# Mutational analysis of an antibody Fv designed against an acyl carrier protein

The target was an acyl carrier protein from a Syntrophomonadaceae bacterium.

Target sequence: MREKKSTLINVIREMVAEVLEIQLSTVSLDSRFGKDLKEDSLAVTEILLQLEEKYGIDIPEDTAQDIGTVRDLVEYMEKRFKEG

Starting Fv, numbered sequentially along each chain: VH: EVQLQQSGPELVKPGASVKISCKASGYTSDSYTMNWMKQSPEKSLEWIGEIKSGTGSTTDNQKFKAKATLTVDKSSSTAYMQLKSLTSEDSAVYYCARSRLEYWGQGTSVTVSS VL: DIVLTQSPASLAVSLGQRATISCRASESVRFRRFNLMQWYQQKPGQPPKVLIYAASILESGVPARFSGSGSGTDFSLNIHPVEEDDIAMYFCQQNLKRPLTFGGGTKLEIK

Modelled complex:
């Protein structure tokens, strides 16, 4: 499934806000999961699970280690949509 | 303090419908998934389904798809579950819980008496 | 659907001793390095209260005498030392796949 970039950004921002229990308005593309968002790798893991379920994809574990910001996650998903 | 407040107990006749409310308060985020569970006296907990607050998108347990309809009113921070065509097998306590099921409402008892 | 089988259905333990409750999943509930299994305590007339998430992480405010272990398909909840306040039903629940599913429950009593 392919999404417009603006829709994908909002989907991911909603997931982050939900998983971290924070205001949607505080989630930016440059937000860092370990530092700005006060959560550990479990939060990222839950977001990845939701993305895999929503879009019917598998995200490799070694790729997930490179995801430090909301922007990184958006860019990875865009890359996957182009390859698929 | 986070809270989920559910509507009060229901005593209804077979064939009727009920609508259970679940109002959230004290939460920082308005982006959430509301989950609904059924607990009958002689059965474990069963997940009915979930609804995303932002989009209204639902994921339903196929077992309950014909029985339950999930909605959300974002302006009042209230989620709803409508149960239709009630039978005695629908008599149970129904719970709402947000996201990872970390906080649960107090439960709503539904009794269907013939 | 992922079926969760708890054992025993009922358990009587002396105060101060160890209670161990088992939960077996019909398929792995592991996603990456995390096992997406939760444990709940439910007292009569109350909603379930989460004790453990991600199989082994203690929820904030839960006493350290509760602990969770296991991976893949086999999980345990341990309570040591058992106190009178622990008389309740206990449930496991998986968060890997929809529909979300629960174990059948284990009743803990003090003998």
């Amino acid at each position: 499934m392919r999404e417009k970039k603006s829709t994908l950004i909002n989907v991911i921002r909603e997931m982050v806000a939900e998983v971290l229990e924070i205001q949607l308005s505080t989630v930016s593309l440059d937000s860092r999961f370990g530092k700005d968002l006060k959560e550990d790798s479990l939060a990222v893991t839950e977001i990845l699970l939701q993305l895999e379920e929503k879009y019917g994809i598998d995200i490799p574990e070694d790729t997930a280690q490179d995801i430090g910001t909301v922007r990184d996650l958006v860019e990875y998903m865009e890359k996957r949509f182009k390859e698929g | 303090e986070v809270q989920l407040q559910q509507s009060g107990p229901e005593l209804v006749k077979p064939g009727a419908s009920v609508k259970i409310s679940c109002k959230a308060s004290g939460y920082t985020s308005d982006s959430y998934t509301m989950n609904w569970m059924k607990q009958s006296p002689e059965k474990s907990l069963e997940w009915i389904g979930e609804i995303k607050s932002g989009t209204g998108s639902t994921t339903d347990n196929q077992k309950f798809k014909a029985k339950a309809t999930l909605t959300v009113d974002k302006s009042s921070s209230t989620a709803y579950m409508q149960l239709k065509s009630l039978t005695s097998e629908d008599s149970a306590v129904y719970y709402c819980a947000r996201s990872r099921l970390e906080y649960w409402g107090q439960g709503t008892s539904v009794t269907v008496s013939s | 659907d992922i079926v969760l089988t708890q054992s025993p259905a009922s358990l009587a333990v002396s105060l101060g001793q160890r209670a161990t409750i088992s939960c077996r999943a019909s398929e792995s509930v592991r996603f990456r390095r995390f096992n997406l299994m939760q444990w709940y305590q439910q007292k009569p007339g109350q909603p379930p209260k989460v004790l453990i998430y991600a199989a082994s992480i203690l929820e904030s405010g839960v006493p350290a005498r509760f602990s969770g272990s296991g991976s893949g398909t086999d999980f345990s909840l341990n309570i040591h030392p058992v106190e009178e306040d622990d008389i309740a039903m206990y449930f496991c629940q998986q968060n890997l796949k929809r529909p979300l599913t629960f174990g059948g429950g284990t009743k803990l009593e003090i003998k």

All structures and effects were computed by prediction, and none was confirmed experimentally.

## VL A54G/L96K

VL A54G/L96K was predicted to be damaging relative to the starting design. VL L96 had rested against target L49, which lysine only grazed, while VL position 54 remained marginal to target L42. VL R32 also lost its bonds to target E52 and the I59 backbone. A charged side chain may have suited the target leucine poorly, although the mutations were not separated.

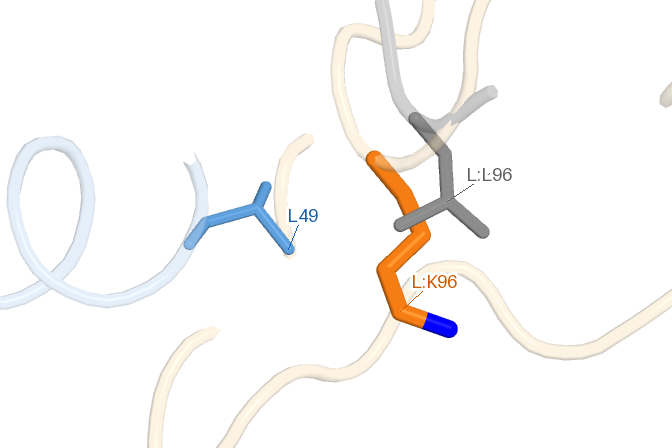
VL L96K beside target L49, with the old side chain in gray, the new one in orange and target residues in blue. Here and below, any dashes link polar atoms that lie close in one sampled model; only those that persist from model to model count as bonds in the text.

## VL F31E/F34Y

With VL F31E/F34Y, the modelled interface deteriorated sharply. VL F31 had covered target T45, L48, L49 and E52, and VL F34 had lain against target S41, L42 and T45. The mutant could not be placed reliably, but a glutamate facing leucines and another glutamate was a plausible liability.

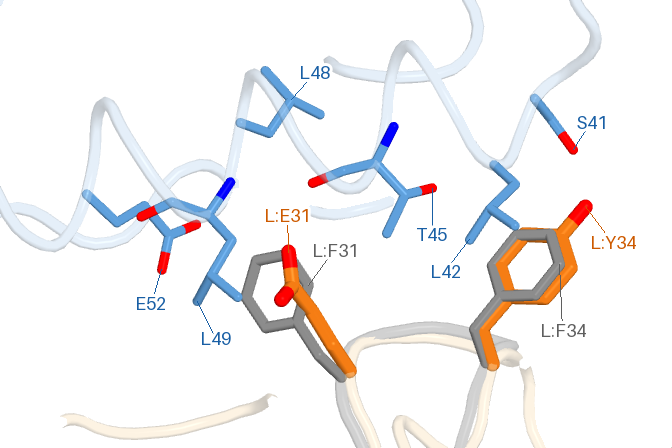
VL F31E/F34Y overlaid on the earlier pose, with target S41, L42, T45, L48, L49 and E52.

## VH Y27R and VL F31N

VH Y27R with VL F31N was expected to reduce affinity greatly. VH Y27 had only brushed target E21, whereas VL F31 had occupied a largely hydrophobic patch. No dependable pose emerged. Replacing that phenylalanine with a small polar group probably contributed, though the arginine could also have disturbed its loop.

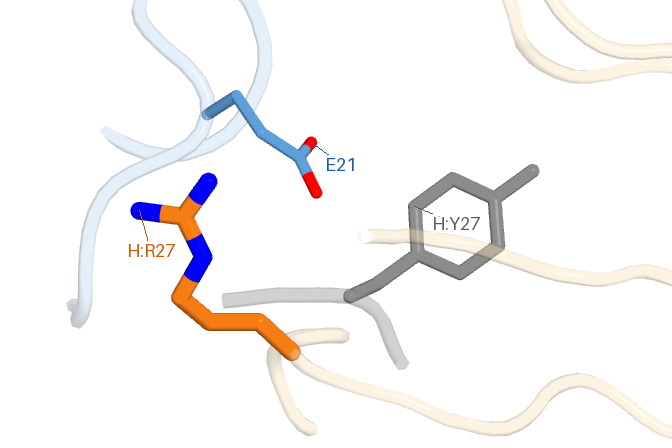
VH Y27R overlaid on the earlier pose, near target E21.

## VH Y32R and VL L96V

VH Y32R with VL L96V was predicted to be severely damaging, leaving the starting Fv as the best design so far. VH Y32 had scarcely reached target E18, and VL L96 had contacted target L49. Valine may have been too short for that contact, but without a reliable pose the size of the loss remained unexplained.

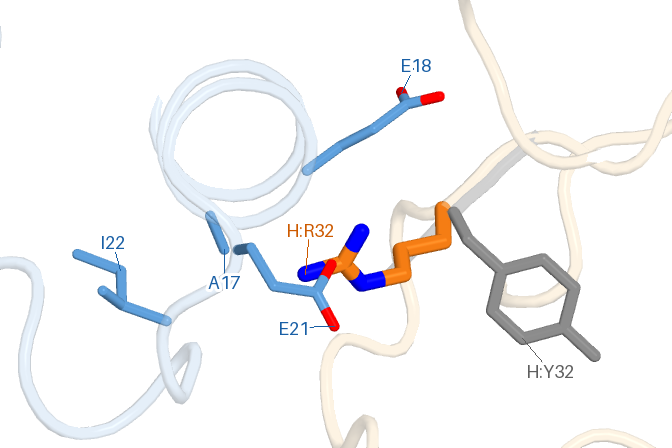
VH Y32R overlaid on the earlier pose, with target A17, E18, E21 and I22.

## VH G54V and VL R33G

VH G54V with VL R33G was expected to enhance affinity and became the best design so far. Valine packed against target E14, where glycine had made no stable contact, and VH S31 gained a hydrogen bond to that residue's backbone. VL R33G gave up only a glancing contact with target E61. The added packing may have helped offset a lost salt bridge between VH R98 and target E21.

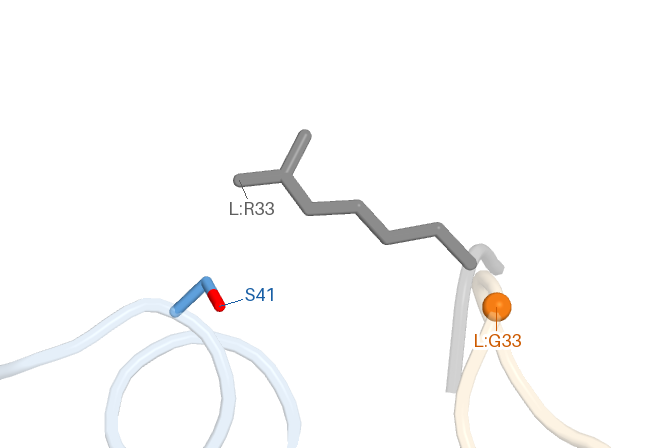
VL R33G, shown with target S41.

## VH T33I/T55S and VL R98K

The modelled interface improved with VH T33I/T55S and VL R98K, and all three were kept. VH I33 traded threonine's hydrogen bonds to target E18 for packing against E18 and V19, while the VH S55 backbone bonded to target E18. VL K98, whose predecessor had no steady partner, formed a hydrogen bond with target Q50 and a salt bridge with E53. Both nonpolar packing and charge pairing plausibly contributed, but the pose also shifted, so no single mutation could be credited.

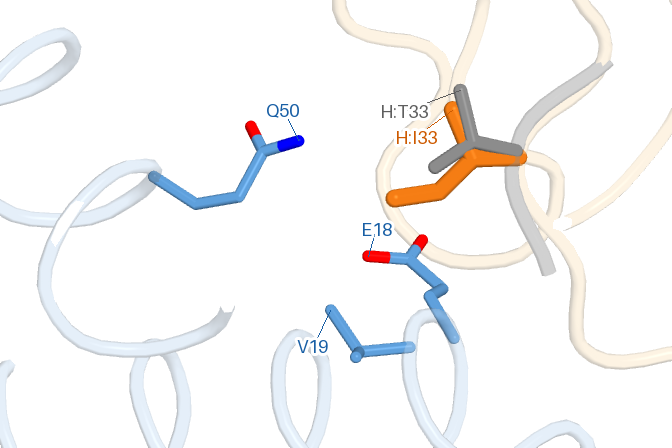
VH T33I with target E18, V19 and Q50, the old binder overlaid on the new pose.

## VH S99R and VL F34H

VH S99R with VL F34H was predicted to be advantageous, and both were carried forward. VH S99 had hydrogen-bonded to target E21; arginine held that residue through its backbone and also formed a salt bridge with target E39. VL H34 preserved packing against target S41 and L42, adding a hydrogen bond to S41 and contact with T45. A long cation and a polar ring appeared to suit these acidic and hydroxyl-bearing surfaces, respectively.

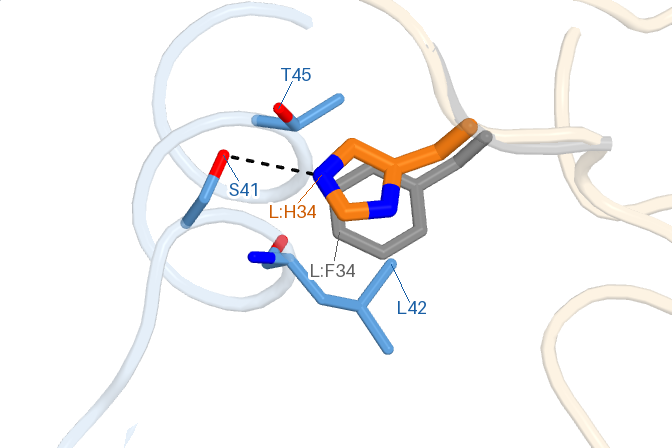
VL F34H with target S41, L42 and T45.

## VH S31M/Y32F/R98Y

VH S31M/Y32F/R98Y was expected to hurt badly and yielded no trustworthy pose. VH S31 had sat against target A17 and bonded to the I22 backbone, while VH Y32 and R98 had contacted target E21. Methionine may have crowded the serine's site, and tyrosine could not replace the arginine's salt bridge.

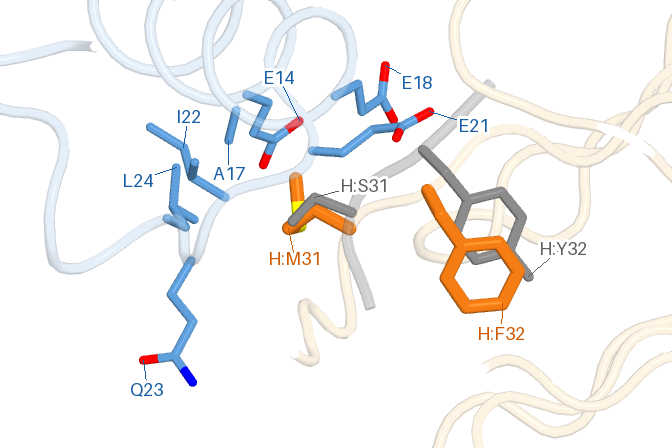
VH S31M/Y32F with target E14, A17, E18 and E21 to L24.

## VH K52R/V54G

VH K52R/V54G was expected to reduce affinity. Arginine retained lysine's packing against target M15 and E18, but lost the hydrogen bond to Q50 and approached the like-charged target K54. Glycine kept a backbone bond to target E18 but surrendered valine's packing against E14 and E18. Either repulsion or lost packing could have explained the decline.

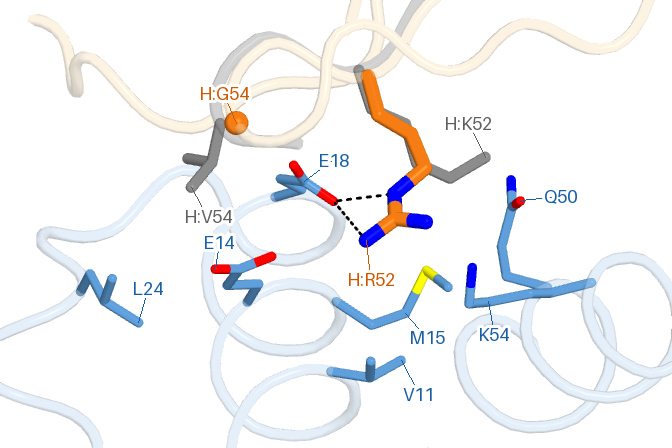
VH K52R/V54G with target E14, M15, E18, Q50 and K54.

## VH K52R/E102A

VH K52R/E102A was predicted to be tolerated, without benefit, and was not retained. VH R52 again lay near target K54 and lacked the Q50 bond, but now formed a possibly compensating salt bridge with target E18. Neither residue at VH position 102 engaged the target consistently.

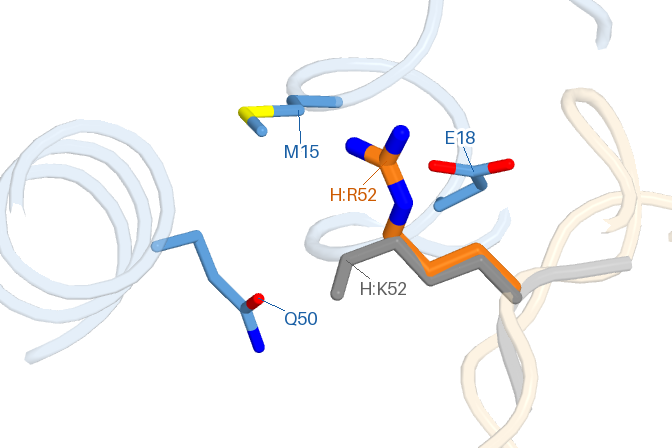
VH K52R with target M15, E18 and Q50.

## VH E50S and VL F31L

With VH E50S and VL F31L, the modelled interface deteriorated. Serine removed an acidic group from the vicinity of target E53. Leucine, however, reached only target T45 and L49, whereas phenylalanine had also covered I59 and E61. VL H34, L96 and K98 lost contacts too. Reduced coverage by the smaller side chain may have outweighed any relief of repulsion.

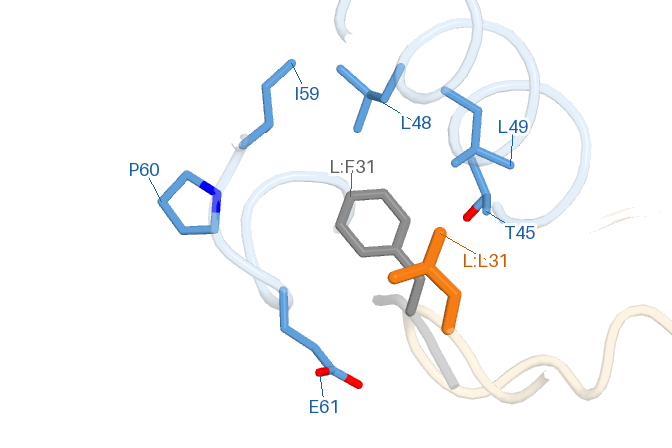
VL F31L with target T45, L48, L49, I59, P60 and E61.

## VH K52R and VL K98N

VH K52R with VL K98N left predicted affinity essentially unchanged, and neither was adopted. Arginine here reproduced lysine's contacts with target M15, E18 and Q50. Asparagine lost the bonds to target Q50 and E53, perhaps offset by new contacts from VH I33 and E50 to target Q50. This second neutral result with VH K52R suggested that VH V54G had driven the earlier decline.

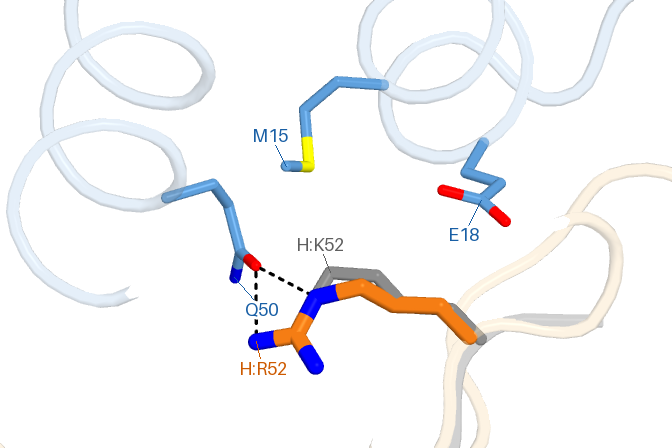
VH K52R beside target M15, E18 and Q50.

## VH S29D/S31A

VH S29D/S31A was expected neither to help nor to hurt and was set aside. VH position 29 exchanged target E21 and I22 for Q23, while VH D30 took over the vacated packing. VH A31 rested against target A17 and E18 and bonded to I22 backbone to backbone, suggesting that the serine hydroxyl was dispensable.

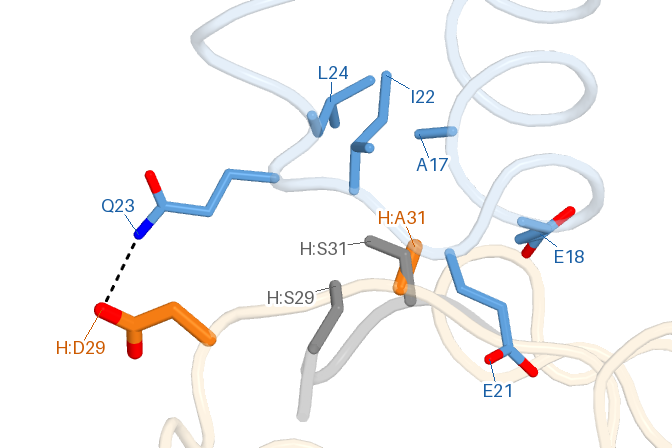
VH S29D/S31A with target A17, E18 and E21 to L24.

## VH S29R/Y32H and VL F31D

VH S29R/Y32H with VL F31D was predicted to be highly damaging, and its placement was uncertain. VH S29 and Y32 had both contacted target E21, and VL F31 had spanned target T45, L49, I59 and E61. As with the earlier polar replacements, losing this phenylalanine was a likely cause, though the VH mutations could not be excluded.

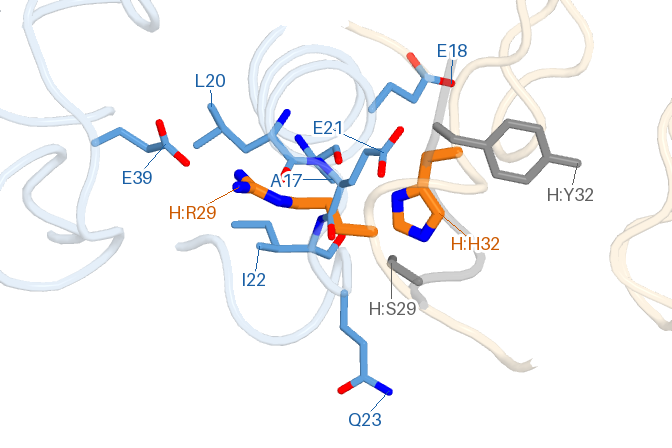
VH S29R/Y32H overlaid on the earlier pose, with target A17, E18, L20 to Q23 and E39.

## VH S29T/Y32F

VH S29T/Y32F was predicted to be tolerated but did not displace the best design so far. Threonine kept serine's packing against target E21 and I22, with its hydrogen bond moving from the I22 backbone to that of E21. Phenylalanine contacted target E21 as tyrosine had, making VH S31M or R98Y the likelier source of the earlier loss involving VH Y32F.

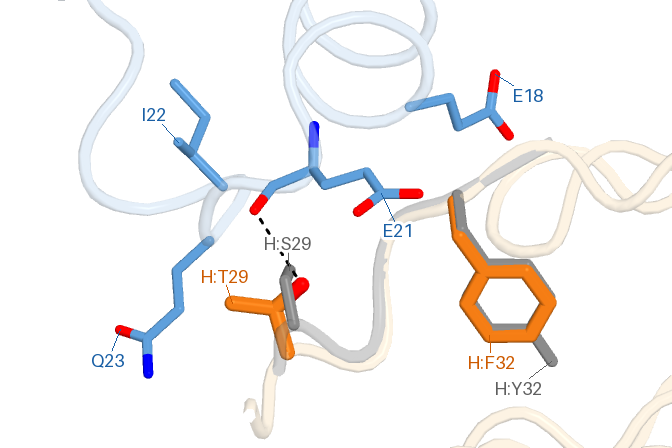
VH S29T/Y32F with target E18, E21, I22 and Q23.

## VH T33I/G54V/T55S/S99R and VL R33G/F34H/R98K

The best design overall combined these seven mutations, and its confidently modelled interface was greatly improved over the starting one.

Final sequence: VH: EVQLQQSGPELVKPGASVKISCKASGYTSDSYIMNWMKQSPEKSLEWIGEIKSVSGSTTDNQKFKAKATLTVDKSSSTAYMQLKSLTSEDSAVYYCARRRLEYWGQGTSVTVSS VL: DIVLTQSPASLAVSLGQRATISCRASESVRFRGHNLMQWYQQKPGQPPKVLIYAASILESGVPARFSGSGSGTDFSLNIHPVEEDDIAMYFCQQNLKKPLTFGGGTKLEIK

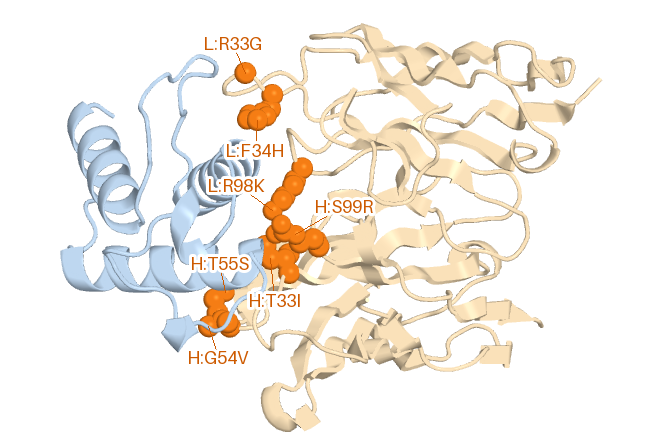
The final complex, with the target in pale blue, the binder in pale orange and side chains differing from the start as orange spheres.

The predictions favored a binder that met the target's acidic residues with cations, notably VH R98, R99 and R100 opposite target E21, E39 and E46. VL K98 paired with target E53 but appeared replaceable, and VH position 52 accepted lysine or arginine. Around target E14, E18 and V19, the favored designs carried branched nonpolar residues, VH I33 and V54, alongside backbone hydrogen bonds from VH V54 and S55.

On the target helix spanning S41 to L49, the predictions favored phenylalanine at VL position 31 and histidine at 34, supported by VL Y53 and L96 against target L42 and L49. Near target A17 to Q23, they favored small residues at VH positions 29 and 31 and tyrosine or phenylalanine at 32.

Because mutations were always combined, individual preferences remained inferences. The predictions argued most consistently against polar or acidic residues at VL position 31, and more tentatively against replacing VL L96 or VH R98, enlarging VH S31 or returning VH V54 to glycine.